The target is a DUF7683 domain-containing protein from Mycobacteriaceae.

Target sequence: MWQLEGYNAKTEDLECEIPLPQLDSSGVRQILHIDDDQPIEPFLFEANDPATLNQLLSFSDESINVEPSLTYFLAFSSD

Starting nanobody, numbered sequentially along the chain: EVQLVESGGGVVQPGGSLRLSCVASRITKSAPYMAWYRQTPGNQRDWLATITYKGGKFYADSVKGRFTVSRDNAKNTVYLQMNSLRPEDTALYYCRDLRFGYWGQGTLVTVSS

Predicted complex (target, then binder):
Amino acid sequence: MWQLEGYNAKTEDLECEIPLPQLDSSGVRQILHIDDDQPIEPFLFEANDPATLNQLLSFSDESINVEPSLTYFLAFSSD
Amino acid sequence: EVQLVESGGGVVQPGGSLRLSCVASRITKSAPYMAWYRQTPGNQRDWLATITYKGGKFYADSVKGRFTVSRDNAKNTVYLQMNSLRPEDTALYYCRDLRFGYWGQGTLVTVSS
Repeated sequence: MWQLEGYNAKTEDLECEIPLPQLDSSGVRQILHIDDDQPIEPFLFEANDPATLNQLLSFSDESINVEPSLTYFLAFSSD
Repeated sequence: EVQLVESGGGVVQPGGSLRLSCVASRITKSAPYMAWYRQTPGNQRDWLATITYKGGKFYADSVKGRFTVSRDNAKNTVYLQMNSLRPEDTALYYCRDLRFGYWGQGTLVTVSS
């Protein structure tokens, strides 16, 4: 399952995880413009652009307020 | 910041095995997304394997079945077990923190008789 991960920019500690249960790998490729021949699940993608971040959050089951002080990555988590 | 230090490289005969280690060499809570790459002269670094935050493991087709990535969180160390080594595995091997893009210095693996 894909998720957004918010990290403290100073300590680099993980501070939040936002599951994106409605997002699949095909959706990730479309949003990030990644060709089918490139693996994506093994990598992290910066997601700090506000338009990209808001688009990814539309795949969450919850209404989430973005913390502007965090650095966000899109990552594949187990499940 | 995090410094990454690879070790375990050396000279080995074809068919042999090596285990590489990558340790974070400063105070850090975890290295949640670590990857192994290798590089031959004149080429870009090639991705080999990833271990994710929750222990997911991914491999490039060229090494699947021969290489295994693992982690010891108590030691803040990631390993690459390399089996059935071939001369084409000769390269400089790097670990990388995929979140913030830190690289280690590299450790040389030479597979030759």

All structures and outcomes described here come from computational prediction, and none has been measured.

The first mutant, T52D in CDR2, is predicted to be tolerated, with no clear change from the starting design. Threonine only grazes target F76, and aspartate does the same while also brushing S78. Elsewhere, binder K29 and Y53 gain hydrogen bonds and L98 loses its contact with target L44. Position 52 seems peripheral enough to accept a charge. The starting design remains the current lead.

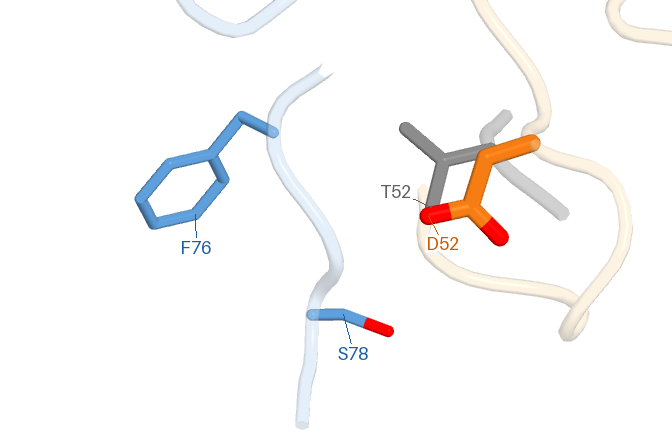
T52D beside target F76 and S78, with the old side chain in gray, the new one in orange and target residues in blue. These views use one predicted model apiece and draw its polar contacts as dashes; the text follows the consensus of the predictions, so the two can differ.

Y33D/T50M/T52M/L98Y is predicted to be severely damaging, and yields no reliable binding pose. In the current lead, CDR1 residue Y33 hydrogen-bonds to target E5 and packs against E5, L44 and A75. T50 in CDR2 bonds to the backbone of target P42, and L98 in CDR3 lies against target F43 and L44. Aspartate would bring a negative charge near E5, and methionine lacks threonine's hydroxyl, but the mutations cannot be judged separately.

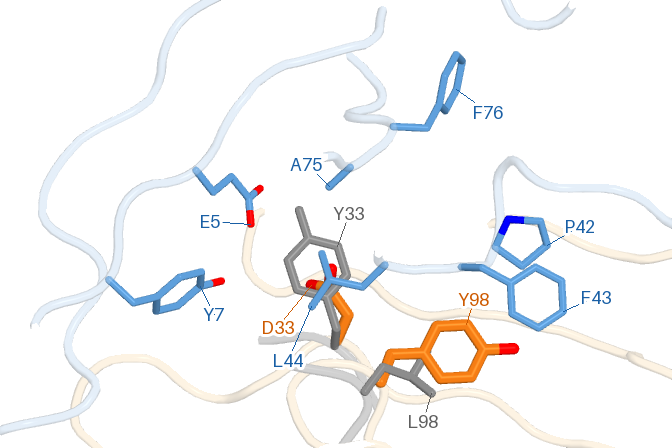
L98Y and Y33D, with target E5, Y7, P42, F43, L44, A75 and F76.

For K29S/G56L, the prediction is advantageous. Serine in CDR1 gives up the lysine's salt bridge to target D13 and barely reaches that residue. In CDR2, leucine packs against target F76 and S78, where glycine made no lasting contact, and binder Y53 gains a hydrogen bond to target E17. The added nonpolar contact may outweigh the salt bridge, although neither mutation is tested alone. Both are carried forward in the current lead.

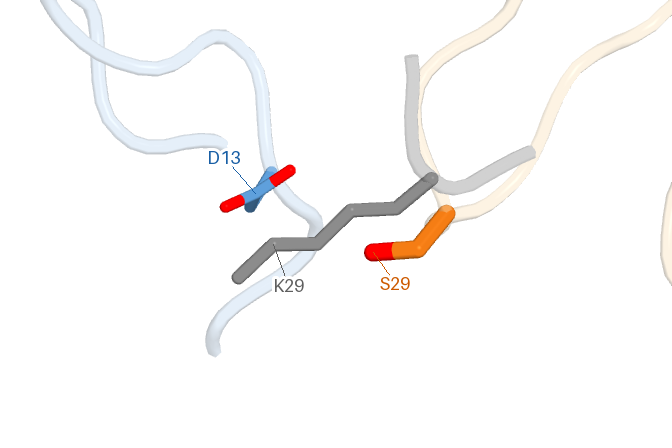
K29S next to target D13.

F100L, in CDR3, is also predicted to be advantageous. Leucine rests against target E12, as phenylalanine does in the current lead, while binder L56 picks up a contact with target S77. The smaller side chain may fit more easily beside E12, but the contacts offer no clear explanation. This mutant becomes the current lead.

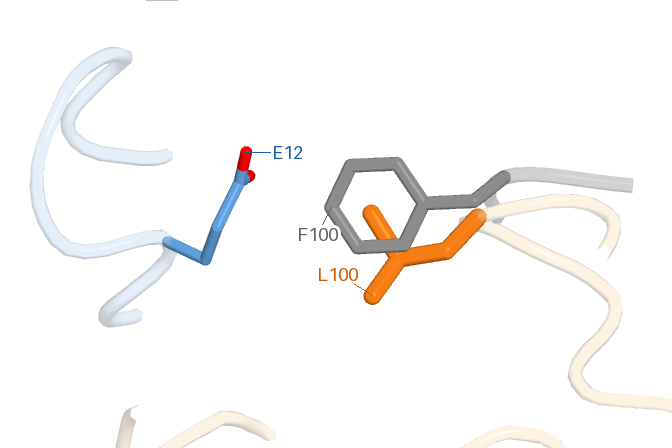
F100L alongside target E12.

At the neighboring CDR3 position, R99Y is predicted to be strongly damaging. The arginine packs against target Y7, L44 and F73, forms a salt bridge with E12 and donates a hydrogen bond to the E12 backbone. Tyrosine still lies against Y7, E12 and F73, but loses both polar links and the L44 contact. Bulk alone appears insufficient at a site where arginine supplies both packing surface and a positive tip.

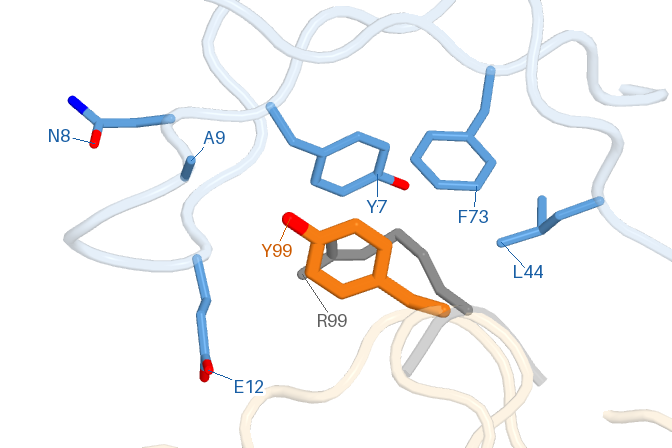
R99Y among target Y7, N8, A9, E12, L44 and F73.

The prediction for S30G is that it is tolerated, leaving the current lead in place. This CDR1 serine makes only glancing contact with target E12 and D13, and glycine still skims E12. The hydroxyl seems to contribute little.

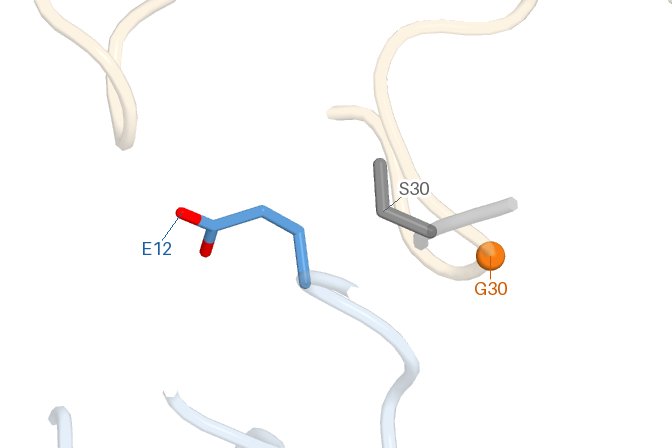
S30G near target E12.

R99E is predicted to be severely damaging, with no dependable pose for the complex. Glutamate would put a negative charge where arginine pairs with target E12, and it cannot donate the hydrogen bond to that residue's backbone. Repulsion is plausible, but because neutral tyrosine also fares badly, the simplest inference is that arginine's own interactions matter.

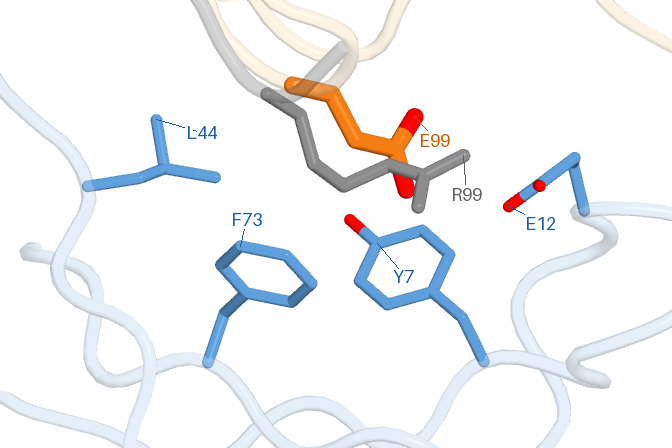
R99E laid onto the earlier design's pose, with target Y7, E12, L44 and F73.

A heavily damaging effect is predicted for Y33I. Isoleucine keeps the contact with target L44, but loses the tyrosine's packing against E5 and A75 and its hydrogen bond to E5. The short, branched side chain apparently serves only the nonpolar part of a site that also offers a carboxylate.

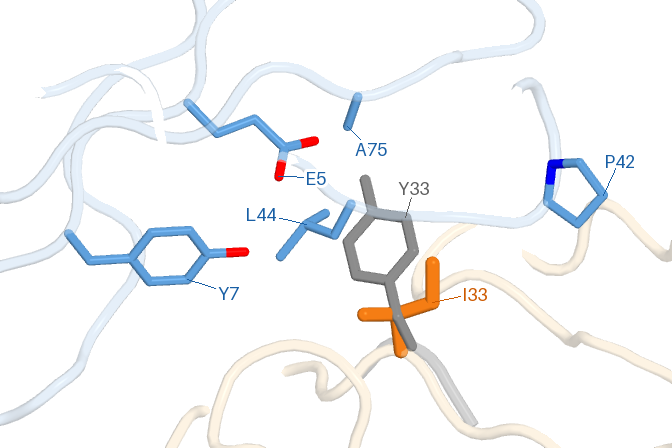
Y33I with target E5, Y7, P42, L44 and A75.

S30G/L100F is predicted to be damaging. Glycine merely brushes target D13. The restored phenylalanine reaches target Y7 and F73 as well as E12, and binder Y102 gains packing and a hydrogen bond with E12. However, binder R99 loses its bond to the E12 backbone, and L56 no longer touches target S77. Since S30G alone is neutral, phenylalanine is the likelier cause, in agreement with the earlier gain from F100L. Its extra contacts may come at the expense of the arginine's placement.

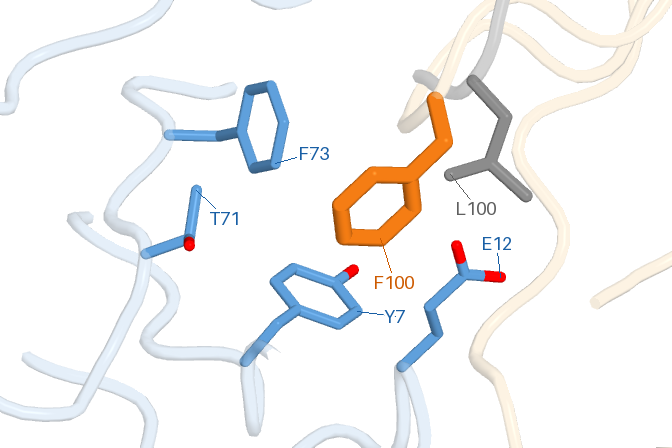
L100F with target Y7, E12, T71 and F73.

Y53F/L100I is predicted to be highly damaging. In CDR2, phenylalanine preserves the packing against target L14 but has no hydroxyl to bond with E17. Isoleucine, which branches closer to the backbone than leucine, only skims target E12. Binder K54 also loses a hydrogen bond to target S77. Two conservative mutations thus each remove an interaction, and their shares of the cost are unknown.

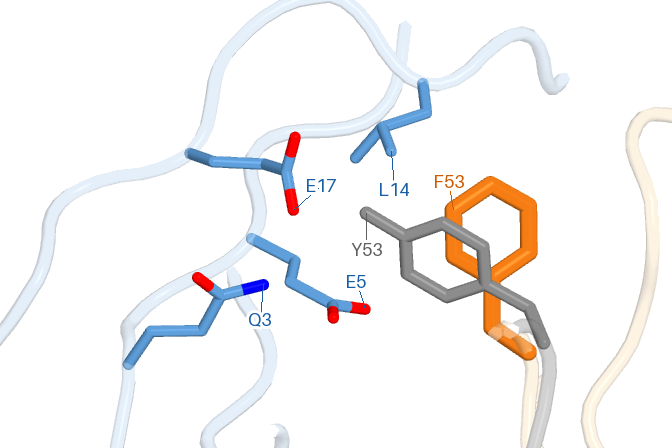
Y53F with target Q3, E5, L14 and E17.

A31S/T50I/Y53W/L100V likewise comes out as strongly damaging in the prediction. Serine loses the alanine's contact with target L14, and tryptophan keeps neither of the tyrosine's contacts with L14 and E17. Isoleucine packs against target P42 and F43 but cannot bond to the P42 backbone, while valine hardly reaches target E12. Binder P32 and R99 gain some packing, but W47, F58 and L98 each lose some. The disturbance is too widespread to assign to one mutation.

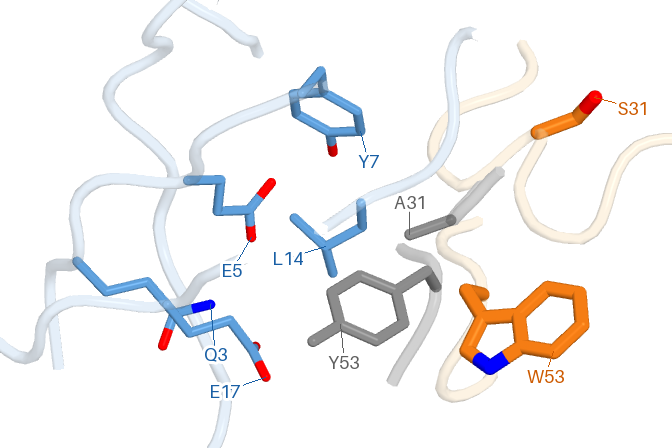
Y53W and A31S, with target Q3, E5, Y7, L14 and E17.

The prediction for Y33F/L56F is severely damaging. F33 retains the packing against target L44 and A75 but loses all contact with E5, including the hydrogen bond. F56 touches only target S78, whereas leucine covers F76, S77 and S78. The loss of the E5 bond echoes Y33I and suggests that the hydroxyl matters, although the poorer fit at position 56 could also account for the result.

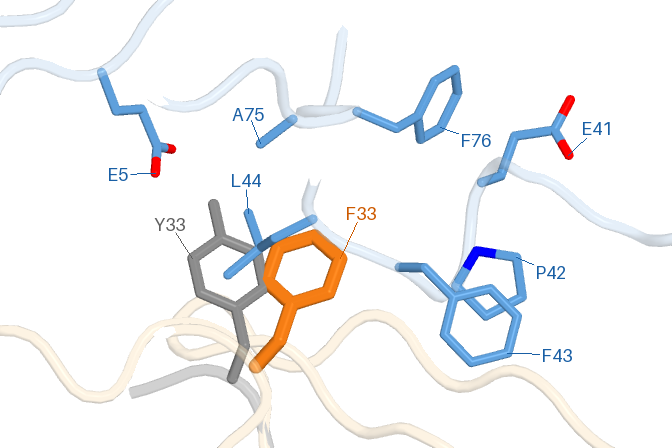
Y33F with target E5, E41, P42, F43, L44, A75 and F76.

T28N/T50Q is predicted to be very damaging. Asparagine in CDR1 loses the threonine's faint contacts with target T11, E12 and D13, and binder L56 slips away from target S77. Yet glutamine keeps both the packing against target P42 and the hydrogen bond to its backbone. These modest changes do not explain so large an effect.

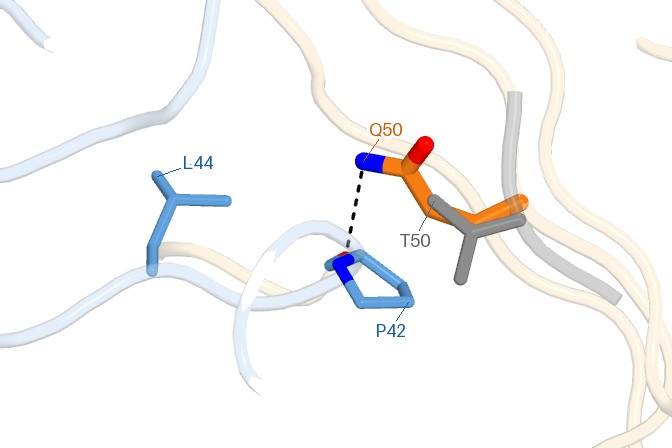
T50Q beside target P42 and L44.

With T28S/S29N/T50R/F58P, the predicted effect is again severely damaging, and no credible pose emerges. In the current lead, the S29 backbone bonds to target D13, T50 engages target P42, and the ring of F58 in CDR2 lies against target E41, P42 and F76. Proline would remove that ring and constrain the backbone, while arginine might crowd the space beside P42. Neither explanation is tested separately.

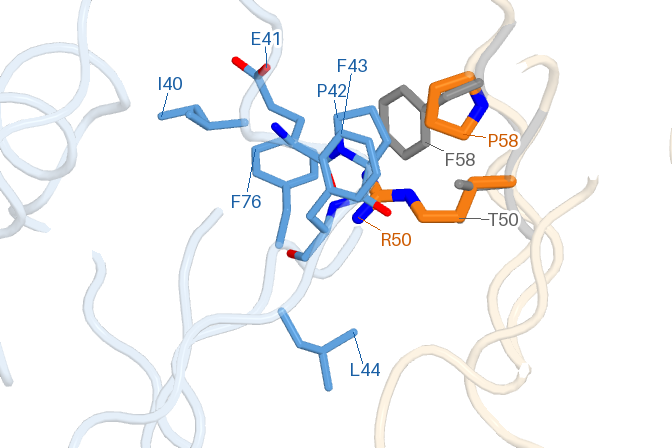
F58P and T50R laid onto the earlier design's pose, with target I40, E41, P42, F43, L44 and F76.

Y53R/K54P/L98G/L100R is predicted to be strongly damaging. R53 forms salt bridges with target E5 and E17 while still touching L14, R100 pairs with target E12, and framework residue W47 gains a contact with target P39. Against this, proline removes the lysine's salt bridges to target E17 and D79 and its hydrogen bond to S77. Glycine gives up the leucine's packing against target F43. New charge pairs on this acidic surface do not appear to compensate for the lost contacts or for possible changes in loop shape.

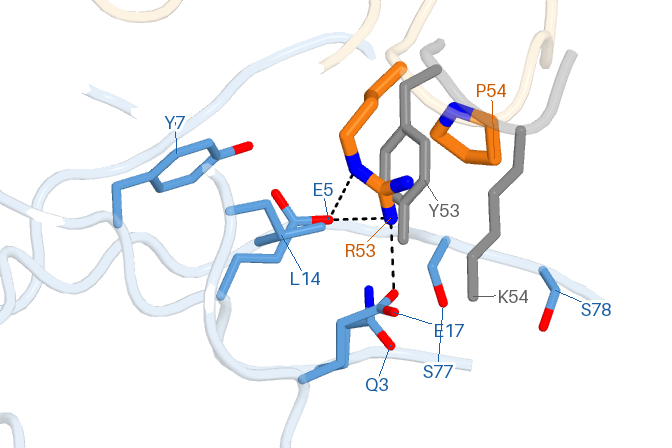
Y53R and K54P, with target Q3, E5, Y7, L14, E17, S77 and S78.

P32Y/T52D/G55L/K57T is predicted to be advantageous. In CDR1, where proline has no persistent contact, tyrosine packs against target Y7 and L14 and hydrogen-bonds to the L14 backbone. D52 only grazes target F76, and CDR2 positions 55 and 57 make no stable contact before or after. Binder Y53 gains a hydrogen bond to target Q3. The new tyrosine is the most obvious contributor, but it is not isolated, and the others could act through loop conformation. All four mutations enter the current lead.

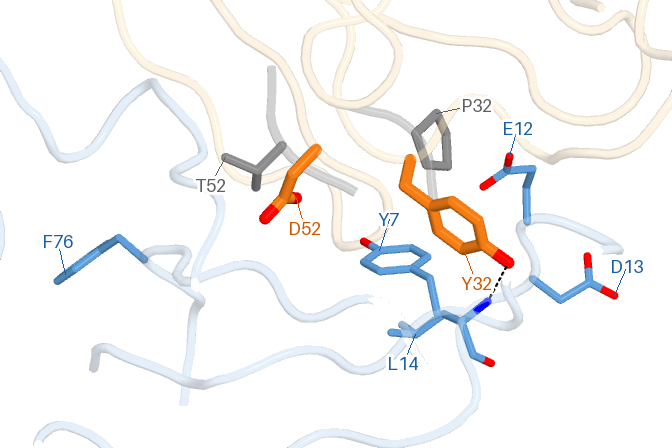
P32Y and T52D, with target Y7, E12, D13, L14 and F76.

A strongly damaging outcome is predicted for Y32K/R99P. Lysine forms salt bridges with target E5 and E17 and still touches L14, but loses the tyrosine's backbone bond and its packing against Y7. Proline keeps contact with target Y7 and L44, but loses F73 and both polar links to E12. Binder Y53 also lets go of target Q3, L14 and E17, despite small gains at binder D52, L56 and Y102. The result fits the other replacements of R99, though the lysine may add harm by competing with Y53 for E17.

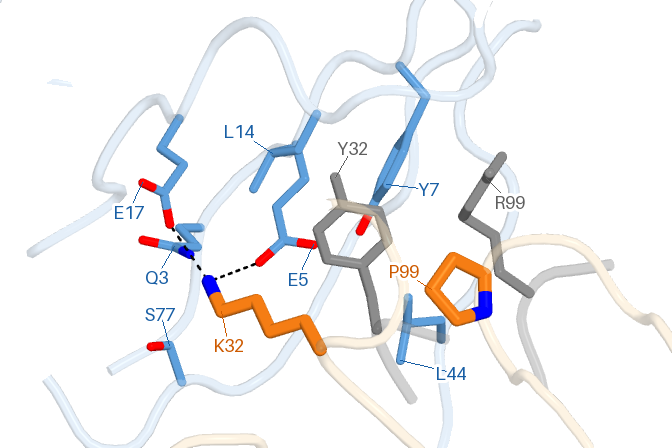
Y32K and R99P, with target Q3, E5, Y7, L14, E17, L44 and S77.

D52L is predicted to be damaging. Leucine packs against target F76, which aspartate only brushes. However, binder Y32 loses its bond to the backbone of target L14, Y53 its bond to Q3, and L56 its contact with S77. Since threonine and aspartate perform alike in the starting design, the trouble may be leucine's bulk shifting its neighbors more than the loss of charge.

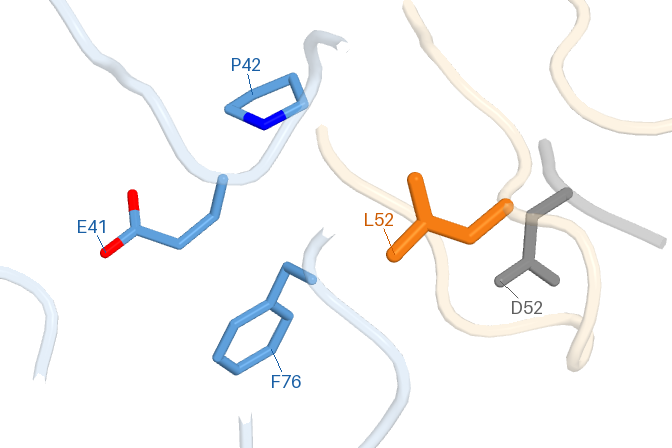
D52L with target E41, P42 and F76.

The best design overall is therefore the current lead, K29S/P32Y/T52D/G55L/G56L/K57T/F100L. It is predicted to be far better than the starting nanobody, and its interface is modelled with confidence.

Final sequence: EVQLVESGGGVVQPGGSLRLSCVASRITSSAYYMAWYRQTPGNQRDWLATIDYKLLTFYADSVKGRFTVSRDNAKNTVYLQMNSLRPEDTALYYCRDLRLGYWGQGTLVTVSS

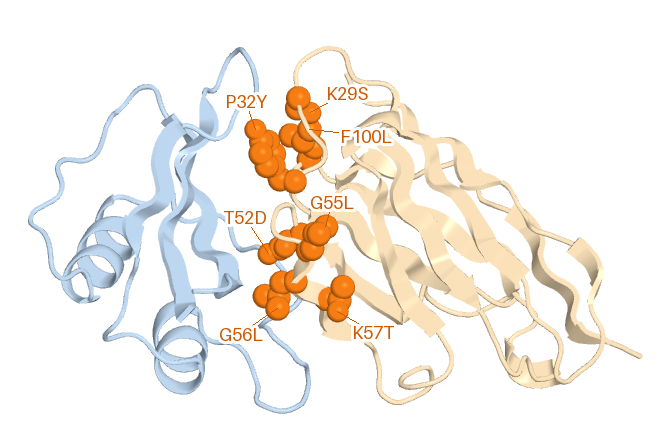
The whole final complex, with the target in pale blue, the binder in pale orange and side chains that differ from the start as orange spheres.

The predictions favor side chains that combine packing with a well-placed polar group. The clearest cases are arginine at binder position 99, which spans target Y7, L44 and F73 to reach E12, and tyrosine at 33, which covers target L44 and A75 and bonds to E5. With less direct evidence, they favor tyrosine at 32 against target Y7 and L14, tyrosine at 53 toward Q3 and E17, lysine at 54 toward E17 and S77, and threonine at 50 against the P42 backbone.

Binder W47, L56, F58 and L98 provide nonpolar cover for target P42, F43, L44 and F76. Leucine is preferred to phenylalanine at binder position 100, while 30 accepts serine or glycine and 52 threonine or aspartate. The predictions argue against replacing R99, removing the interface tyrosines' hydroxyls, putting leucine at 52, or trading established packing and hydrogen bonds for extra salt bridges.